The target is a DUF86 domain-containing protein from unclassified Comamonadaceae, possibly just one domain of it.

Target sequence: MKSSRVADGLDHMLEAAQQAYVYVEGLAQEDFEEDKRAKQAVILNLIIIGEEATKLLKDEEAFVNQQPEIAWRGMKGMRNRIA

Starting minibinder: MSKKEEKEVKKQLKKAIKFFQILLITYSGASSSPPPNMSPEEFRRKIDRKFNKALKIVLKAFIKFLKILKKKEKKKKK

In silico complex, binder last:
């Protein structure tokens, strides 16, 4: 249960980051209006990343403390500032 | 991935996250108004370029880092 939650959280973050990357890549060659839609899609995926980081901070303290170089609190701040 | 590569990815990830946080705050609130010396379209283009460049760097490094963490989580369950 404990290790599968960390693995699930990492999977969710990876999926969101990969989706955001696809939109950012397309954004470099899109119209102004496609630019807006892609930006919104990127922002939504960043919210997901922040949400999963918040869960890890609350629920998986041992794992988070093993990775002190990751700015987990900054990722939480992304969610709070967008929402 | 070697220890040297991992250290470099972590270094770039730290820089990119900090840069991204600044851009996100700027994009979401404080910089919706262009400066007085700049046209709205010129300002938007500058913000979009910086945002896109920073996002590509951040996401690429973040994806690499997440893959490293996933491999460690799968391989080493001591």

All structures and binding effects here are computed rather than measured, reflecting how a structure prediction model judged each interface.

The first mutant combined F62I, L66Y and E73D on the binder's second helix. F62 had packed against target A17, I49 and M75, L66 against M13 and L14, and E73 against V6. Computed binding fell sharply, leaving no reliable pose. Losing a ring or adding a hydroxyl in this greasy patch may have been costly.

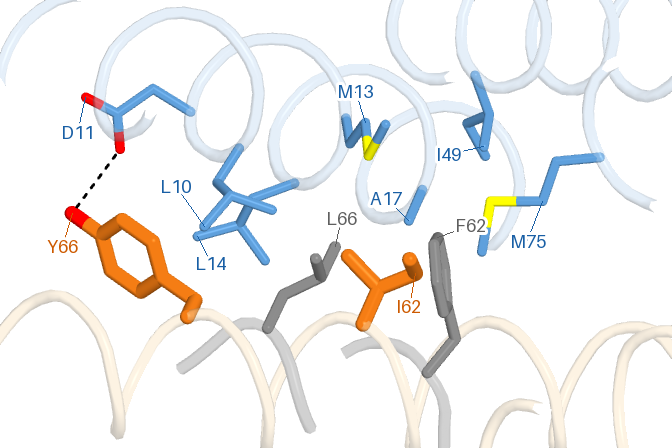
L66Y and F62I near target M13, L14, I49 and M75, with old side chains gray, new ones orange and target residues blue. Dashes in these pictures mark polar contacts in a single prediction; the text follows the consensus of the predictions, so the two can differ.

K10I came with N52F. Binder K10 had rested on target E69, while N52 only grazed target V24. This was a better predicted binder and became the running best. I10 lay against target L57 and E60, and F52 reached L27, K39 and V42. The ring plausibly covered nonpolar surface that asparagine could not, though either replacement might have driven the gain.

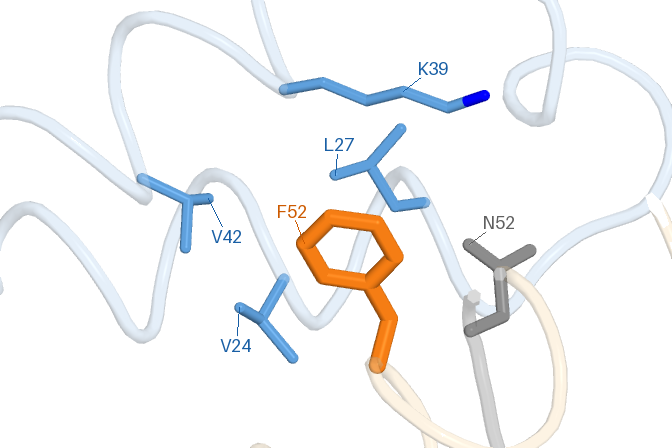
N52F with target V24, L27, K39 and V42.

Next were F20W, F51K and F62M, whose phenylalanines had touched target L46, M78 and the A17/I49 pair, respectively. Computed binding went down. In a shifted pose, W20 traded L46 for M78, and K51 just brushed target R81. M62 added target M75 and M78, apparently too little to offset the other changes.

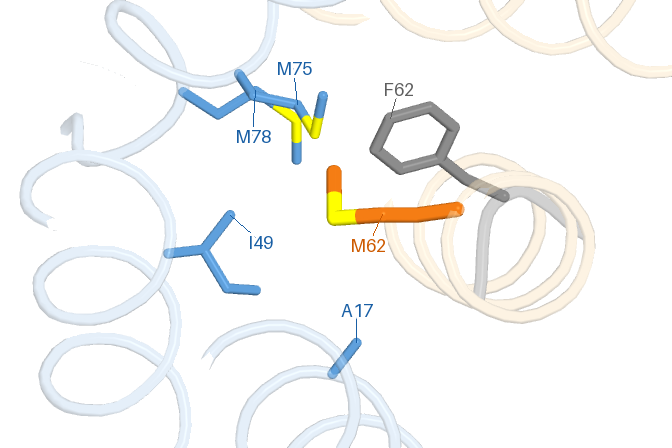
F62M with target A17, I49, M75 and M78, the old binder overlaid on the new pose.

L66F and L69M replaced binder leucines lying against target M13 and L14, and against L10, respectively. Computed binding held about level, so neither was kept. F66 extended to target A17, I49 and M75, and M69 added Q67. The pose also moved, pulling binder I10 off target L57 and E60, so gains and losses may have cancelled.

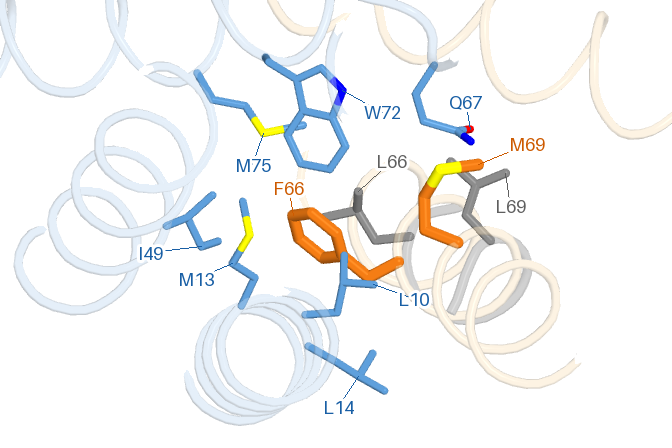
L66F and L69M near target L10, M13, L14 and M75, the old binder overlaid on the new pose.

L66F was then paired with K70I, at a binder lysine that had formed a salt bridge with target D11. Again computed binding hardly changed, and the running best stood. The pose shifted similarly, F66 reached target I49 and M75, and I70 lay across L10, D11 and L14. Nonpolar packing may have compensated for the lost charge pair.

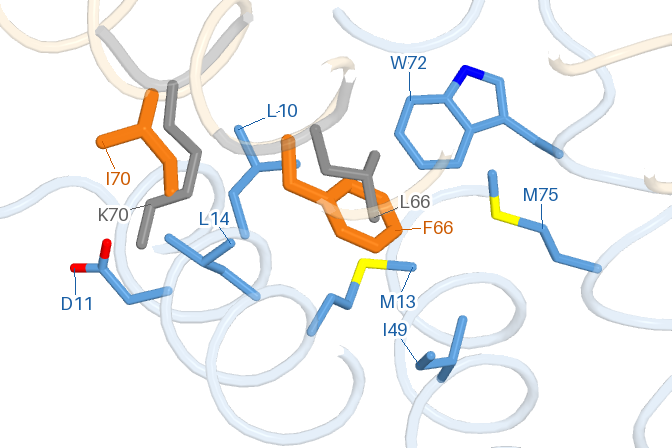
L66F and K70I near target L10, D11, L14 and M75, the old binder overlaid on the new pose.

Another mutant carried K14F, K56Y and K77E. Binder K14 had touched target L57, K56 had leaned on Y21 and V24, and K77 had no consistent partner. It was a much poorer predicted binder and could not be placed confidently. Rigid rings may fit badly where flexible lysines lay, but that is conjecture.

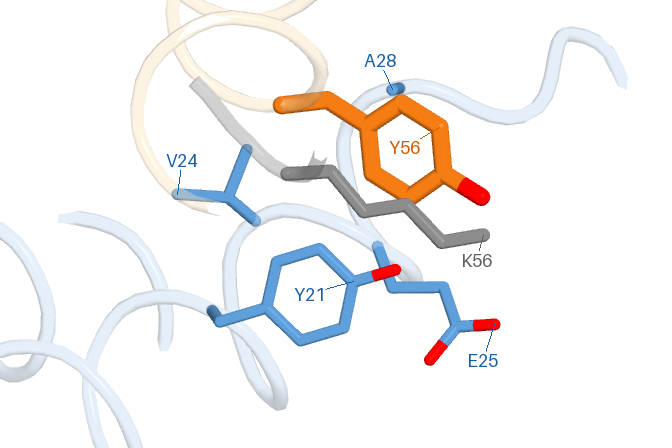
K56Y with target Y21, V24, E25 and A28.

Y27A, R49A and I63L followed. Binder Y27 had met target M78, R49 had no regular contact, and I63 had nestled among target L14, A17, Q18 and Y21. Computed binding dropped steeply, with no dependable pose. Removing the ring or altering the branching of the well-embedded I63 could each have disrupted packing.

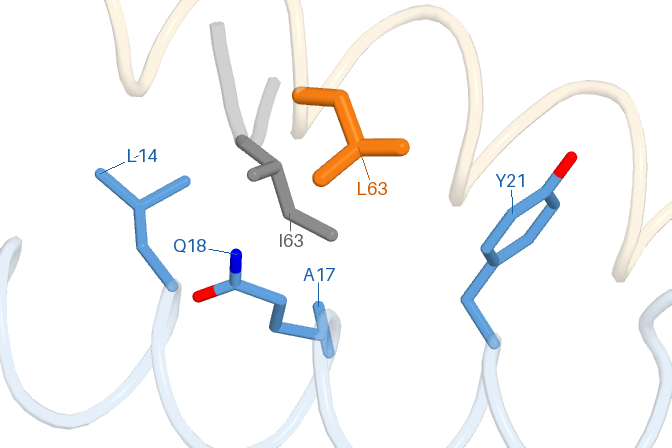
I63L with target L14, A17, Q18 and Y21.

F20H and R49Y changed the binder ring on target L46 and that same unengaged arginine. The result was a far poorer predicted binder whose position was uncertain. Histidine's polar ring probably suits a leucine neighbour less well, although R49Y could also have contributed.

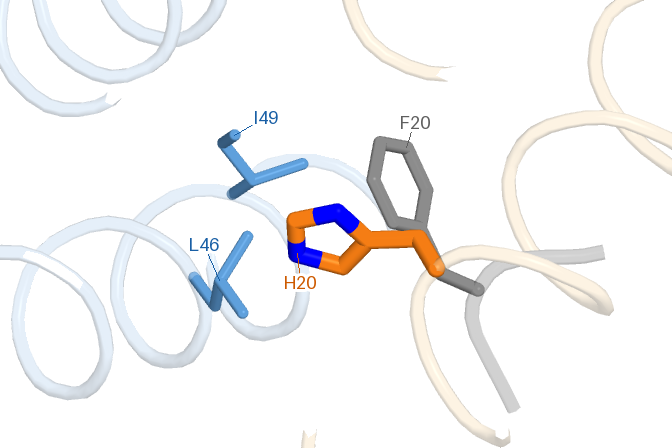
F20H with target L46 and I49, the mutant overlaid on the earlier pose.

In the mutant with E6D, K14L and F51L, binder E6 had skimmed target V6, K14 had touched L57, and F51 had packed on M78. Computed binding declined. The pose shifted and none of the new side chains held a steady contact, perhaps because they were too short.

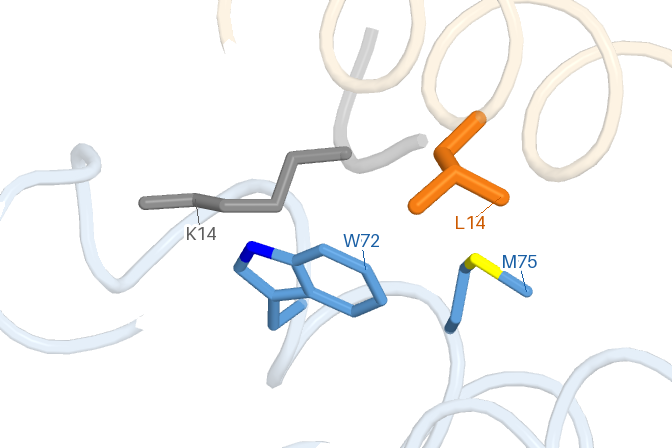
K14L with target W72 and M75, the old binder overlaid on the new pose.

K56W and K77L revisited the binder lysine on target Y21 and V24 and the unpartnered loop lysine. Computed binding plunged, and no trustworthy pose emerged. As with tyrosine, a bulky ring at 56 may have been hard to accommodate, though both mutants also changed K77.

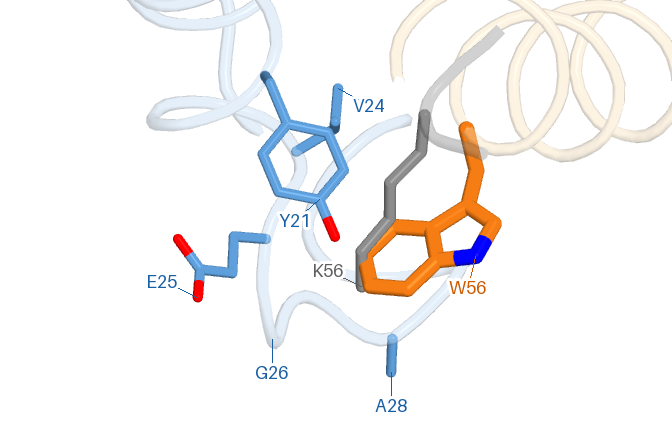
K56W with target Y21, V24, E25 and A28.

I17L and I25D, on the binder's first helix, were combined with L66F. I17 had touched target A53, I25 had grazed I70, and L66 still lay on M13 and L14. Computed binding went up, making this the running best. In a shifted pose, L17 packed on target G74 and M78, D25 formed a salt bridge with R81, and F66 added A17, I49 and M75. Since earlier L66F mutants had gained nothing, the first-helix replacements probably mattered, perhaps by anchoring the new pose.

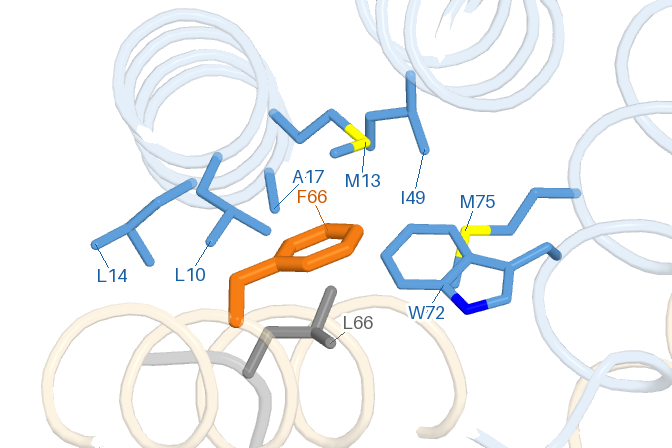
L66F near target M13, L14, A17, I49 and M75, the old binder overlaid on the new pose.

Then came F20Y, F65H and K72I. Binder F20 had packed on target L46 and M78, F65 on W72 and M75, and K72 had brushed Q67. This made a much poorer predicted binder. The pose moved, Y20 swapped L46 for M75, H65 and I72 had no stable partners, and binder L17 left G74 and M78. The more polar rings likely matched this hydrophobic surface badly.

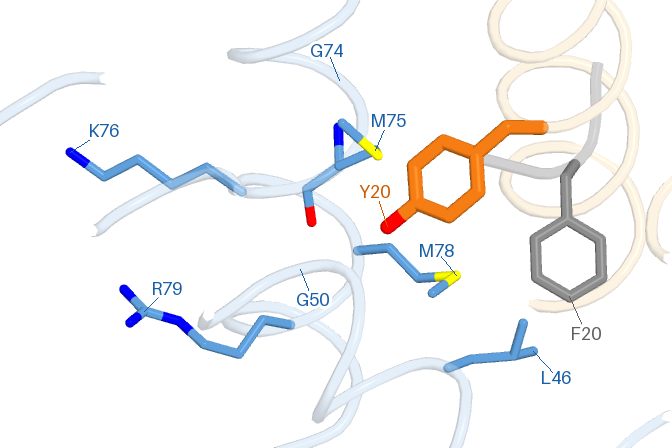
F20Y near target L46, M75 and M78, the old binder overlaid on the new pose.

L55I and L59F altered binder leucines resting on target F32 and V42, and on A20 and Y21, respectively. Computed binding went down heavily. Yet I55 added target V24, and F59 added A17, V42, L46 and I49. Binder D25 lost its packing on R81 and F66 left A17, which might indicate crowding, but the contacts do not readily explain so large a fall.

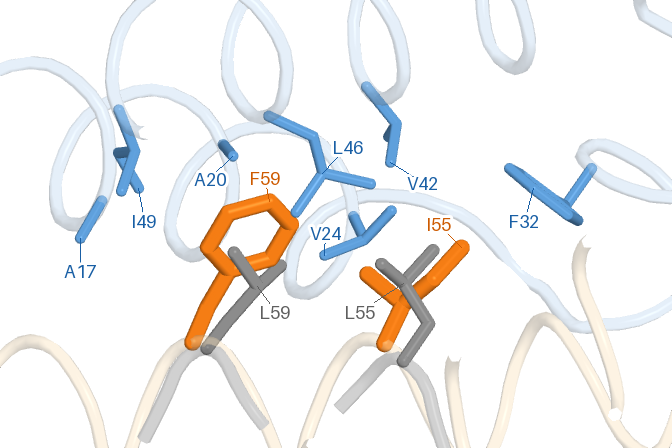
L59F and L55I near target A17, A20, F32, V42 and L46.

F66W was tried with K67R. Binder F66 had sat among target M13, L14, A17, I49 and M75, with K67 alongside on L14. A far poorer predicted binder resulted, lacking any convincing pose. Tryptophan may have outgrown a site that accepted leucine and phenylalanine, although arginine's part is unknown.

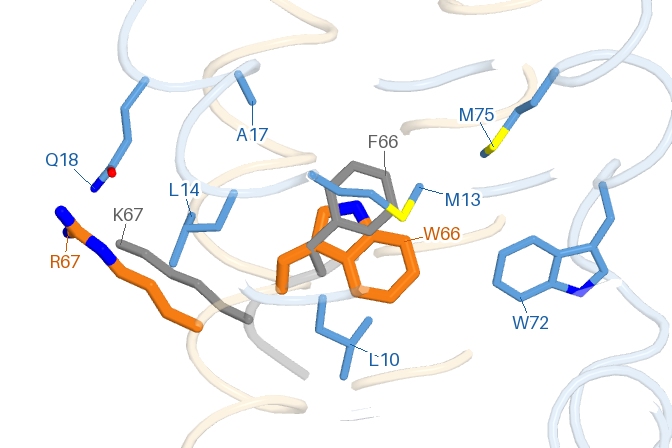
F66W and K67R near target M13, L14, A17 and M75.

Q21I, R44K and L69M came next. Binder Q21 had hydrogen-bonded to the backbone of target G74 and touched R81, R44 had no lasting contact, and L69 had met target L10, Q67 and W72. Computed binding rose, and this mutant became the running best. I21 gave up the hydrogen bond to pack on G74, M78 and R81, while binder L17 gained target M75. With K44 unengaged and M69 retaining only L10 and Q67, the nonpolar packing at 21 is the likeliest explanation, though it was not tested alone.

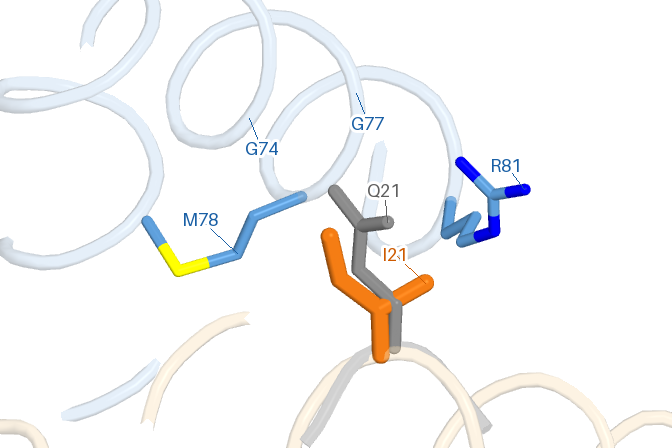
Q21I with target G74, G77, M78 and R81.

L17K, L55F and K77V were made together. Binder L17 had covered target G74, M75 and M78, L55 had packed on V24, F32 and V42, and K77 had grazed the target's N-terminal end. Computed binding sank a long way. K17 lay on target I70 instead, F55 traded V24 for L46, and V77 barely reached M1. Binder I21 also lost its partners, suggesting that the charge at 17 unseated the first helix.

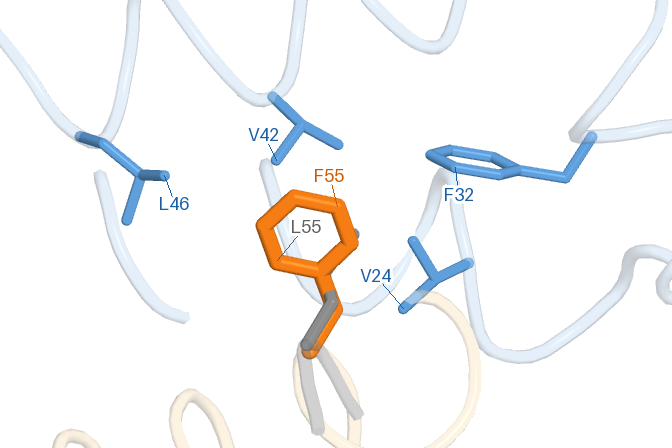
L55F with target V24, F32, V42 and L46.

The mutant with F20P, I21T and R49K changed binder contacts to target L46 and M78, to G74, M78 and R81, and to Q29, respectively. It proved a much poorer predicted binder. K49 still met Q29, but P20 kept only M78 and T21 only R81. Smaller side chains presumably left the patch underfilled, and proline may have strained the helix.

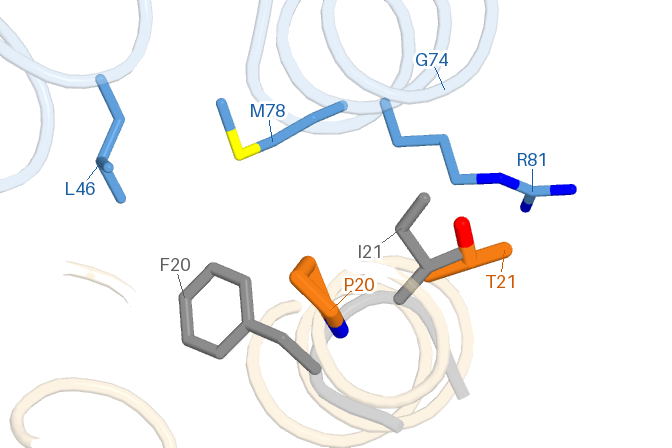
I21T and F20P with target L46, G74, M78 and R81.

I21E was joined by the reversions F52N and F66L. Binder I21 had lain on target G74, M78 and R81, F52 on V24, A28, Q29 and F32, and F66 between M13, L14, A17, I49 and M75. Computed binding fell markedly. E21 found no steady partner, N52 merely grazed target V24 and L27, and L66 retreated to M13 and L14. Lost nonpolar contact at these separate sites probably added up.

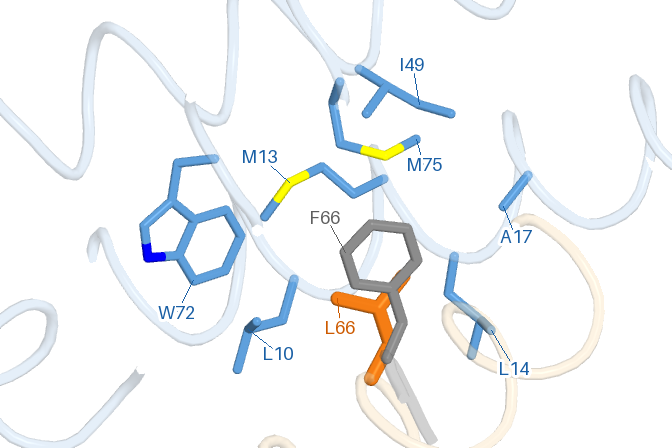
F66L near target M13, L14, A17, I49 and M75.

I10S, L13I and E73I replaced binder residues that had packed on target P68, skimmed A71 and M75, and touched V6, respectively. This was a far poorer predicted binder. S10 lost its contact, I13 changed little, and I73 added target L10 and F63. Losing the P68 contact may have hurt, but these modest differences leave the size of the drop unexplained.

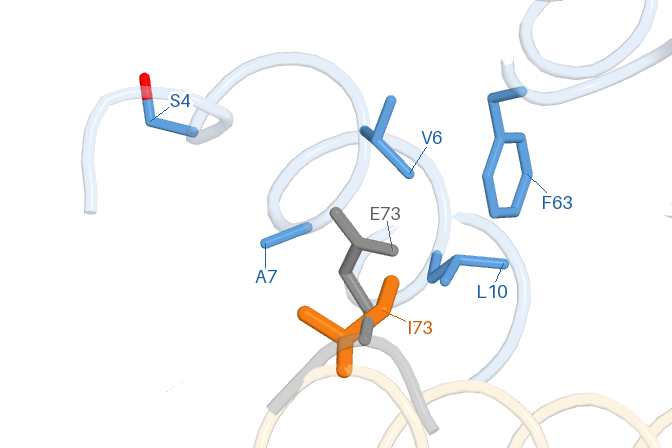
E73I near target V6, L10 and F63.

The best design overall was the Q21I, R44K and L69M mutant, which also carried K10I, N52F, I17L, I25D and L66F. It was a far better predicted binder than the start, with a confidently modelled interface.

Final sequence: MSKKEEKEVIKQLKKALKFFIILLDTYSGASSSPPPNMSPEEFKRKIDRKFFKALKIVLKAFIKFFKIMKKKEKKKKK

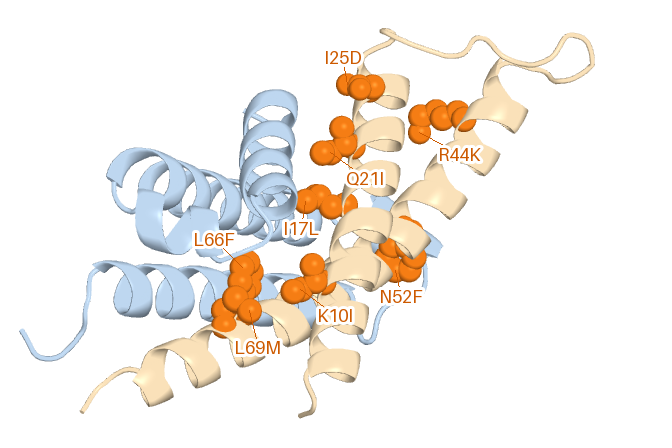
The final complex, with the target pale blue, the binder pale orange and side chains that differ from the start as orange spheres.

For this target, the predictions favor a broad hydrophobic face spanning both binder helices, though the replacements came in groups and individual preferences are inferred. On the first helix, they favor aliphatic residues at 17, 21 and 24 and phenylalanine at 20, all gathered around target M78, with isoleucine at 10 on target P68. On the second, they favor phenylalanine at 52 and leucine at 55 against target V24 and F32, then L59 and I63 against target Y21. Phenylalanines at 62, 65 and 66 converge on target M75. Useful charges appear to belong at the edges, with binder D25 facing target R81 and binder K70 facing D11, although the latter pair seemed replaceable by packing.

The predictions argue against polar or charged side chains at binder 17 and 21, more polar rings at 20 and 65, proline at 20, bulky rings at 56 and 59, and anything larger than phenylalanine at 66. Fit appears to matter more than bulk, since added contacts did not reliably raise computed binding.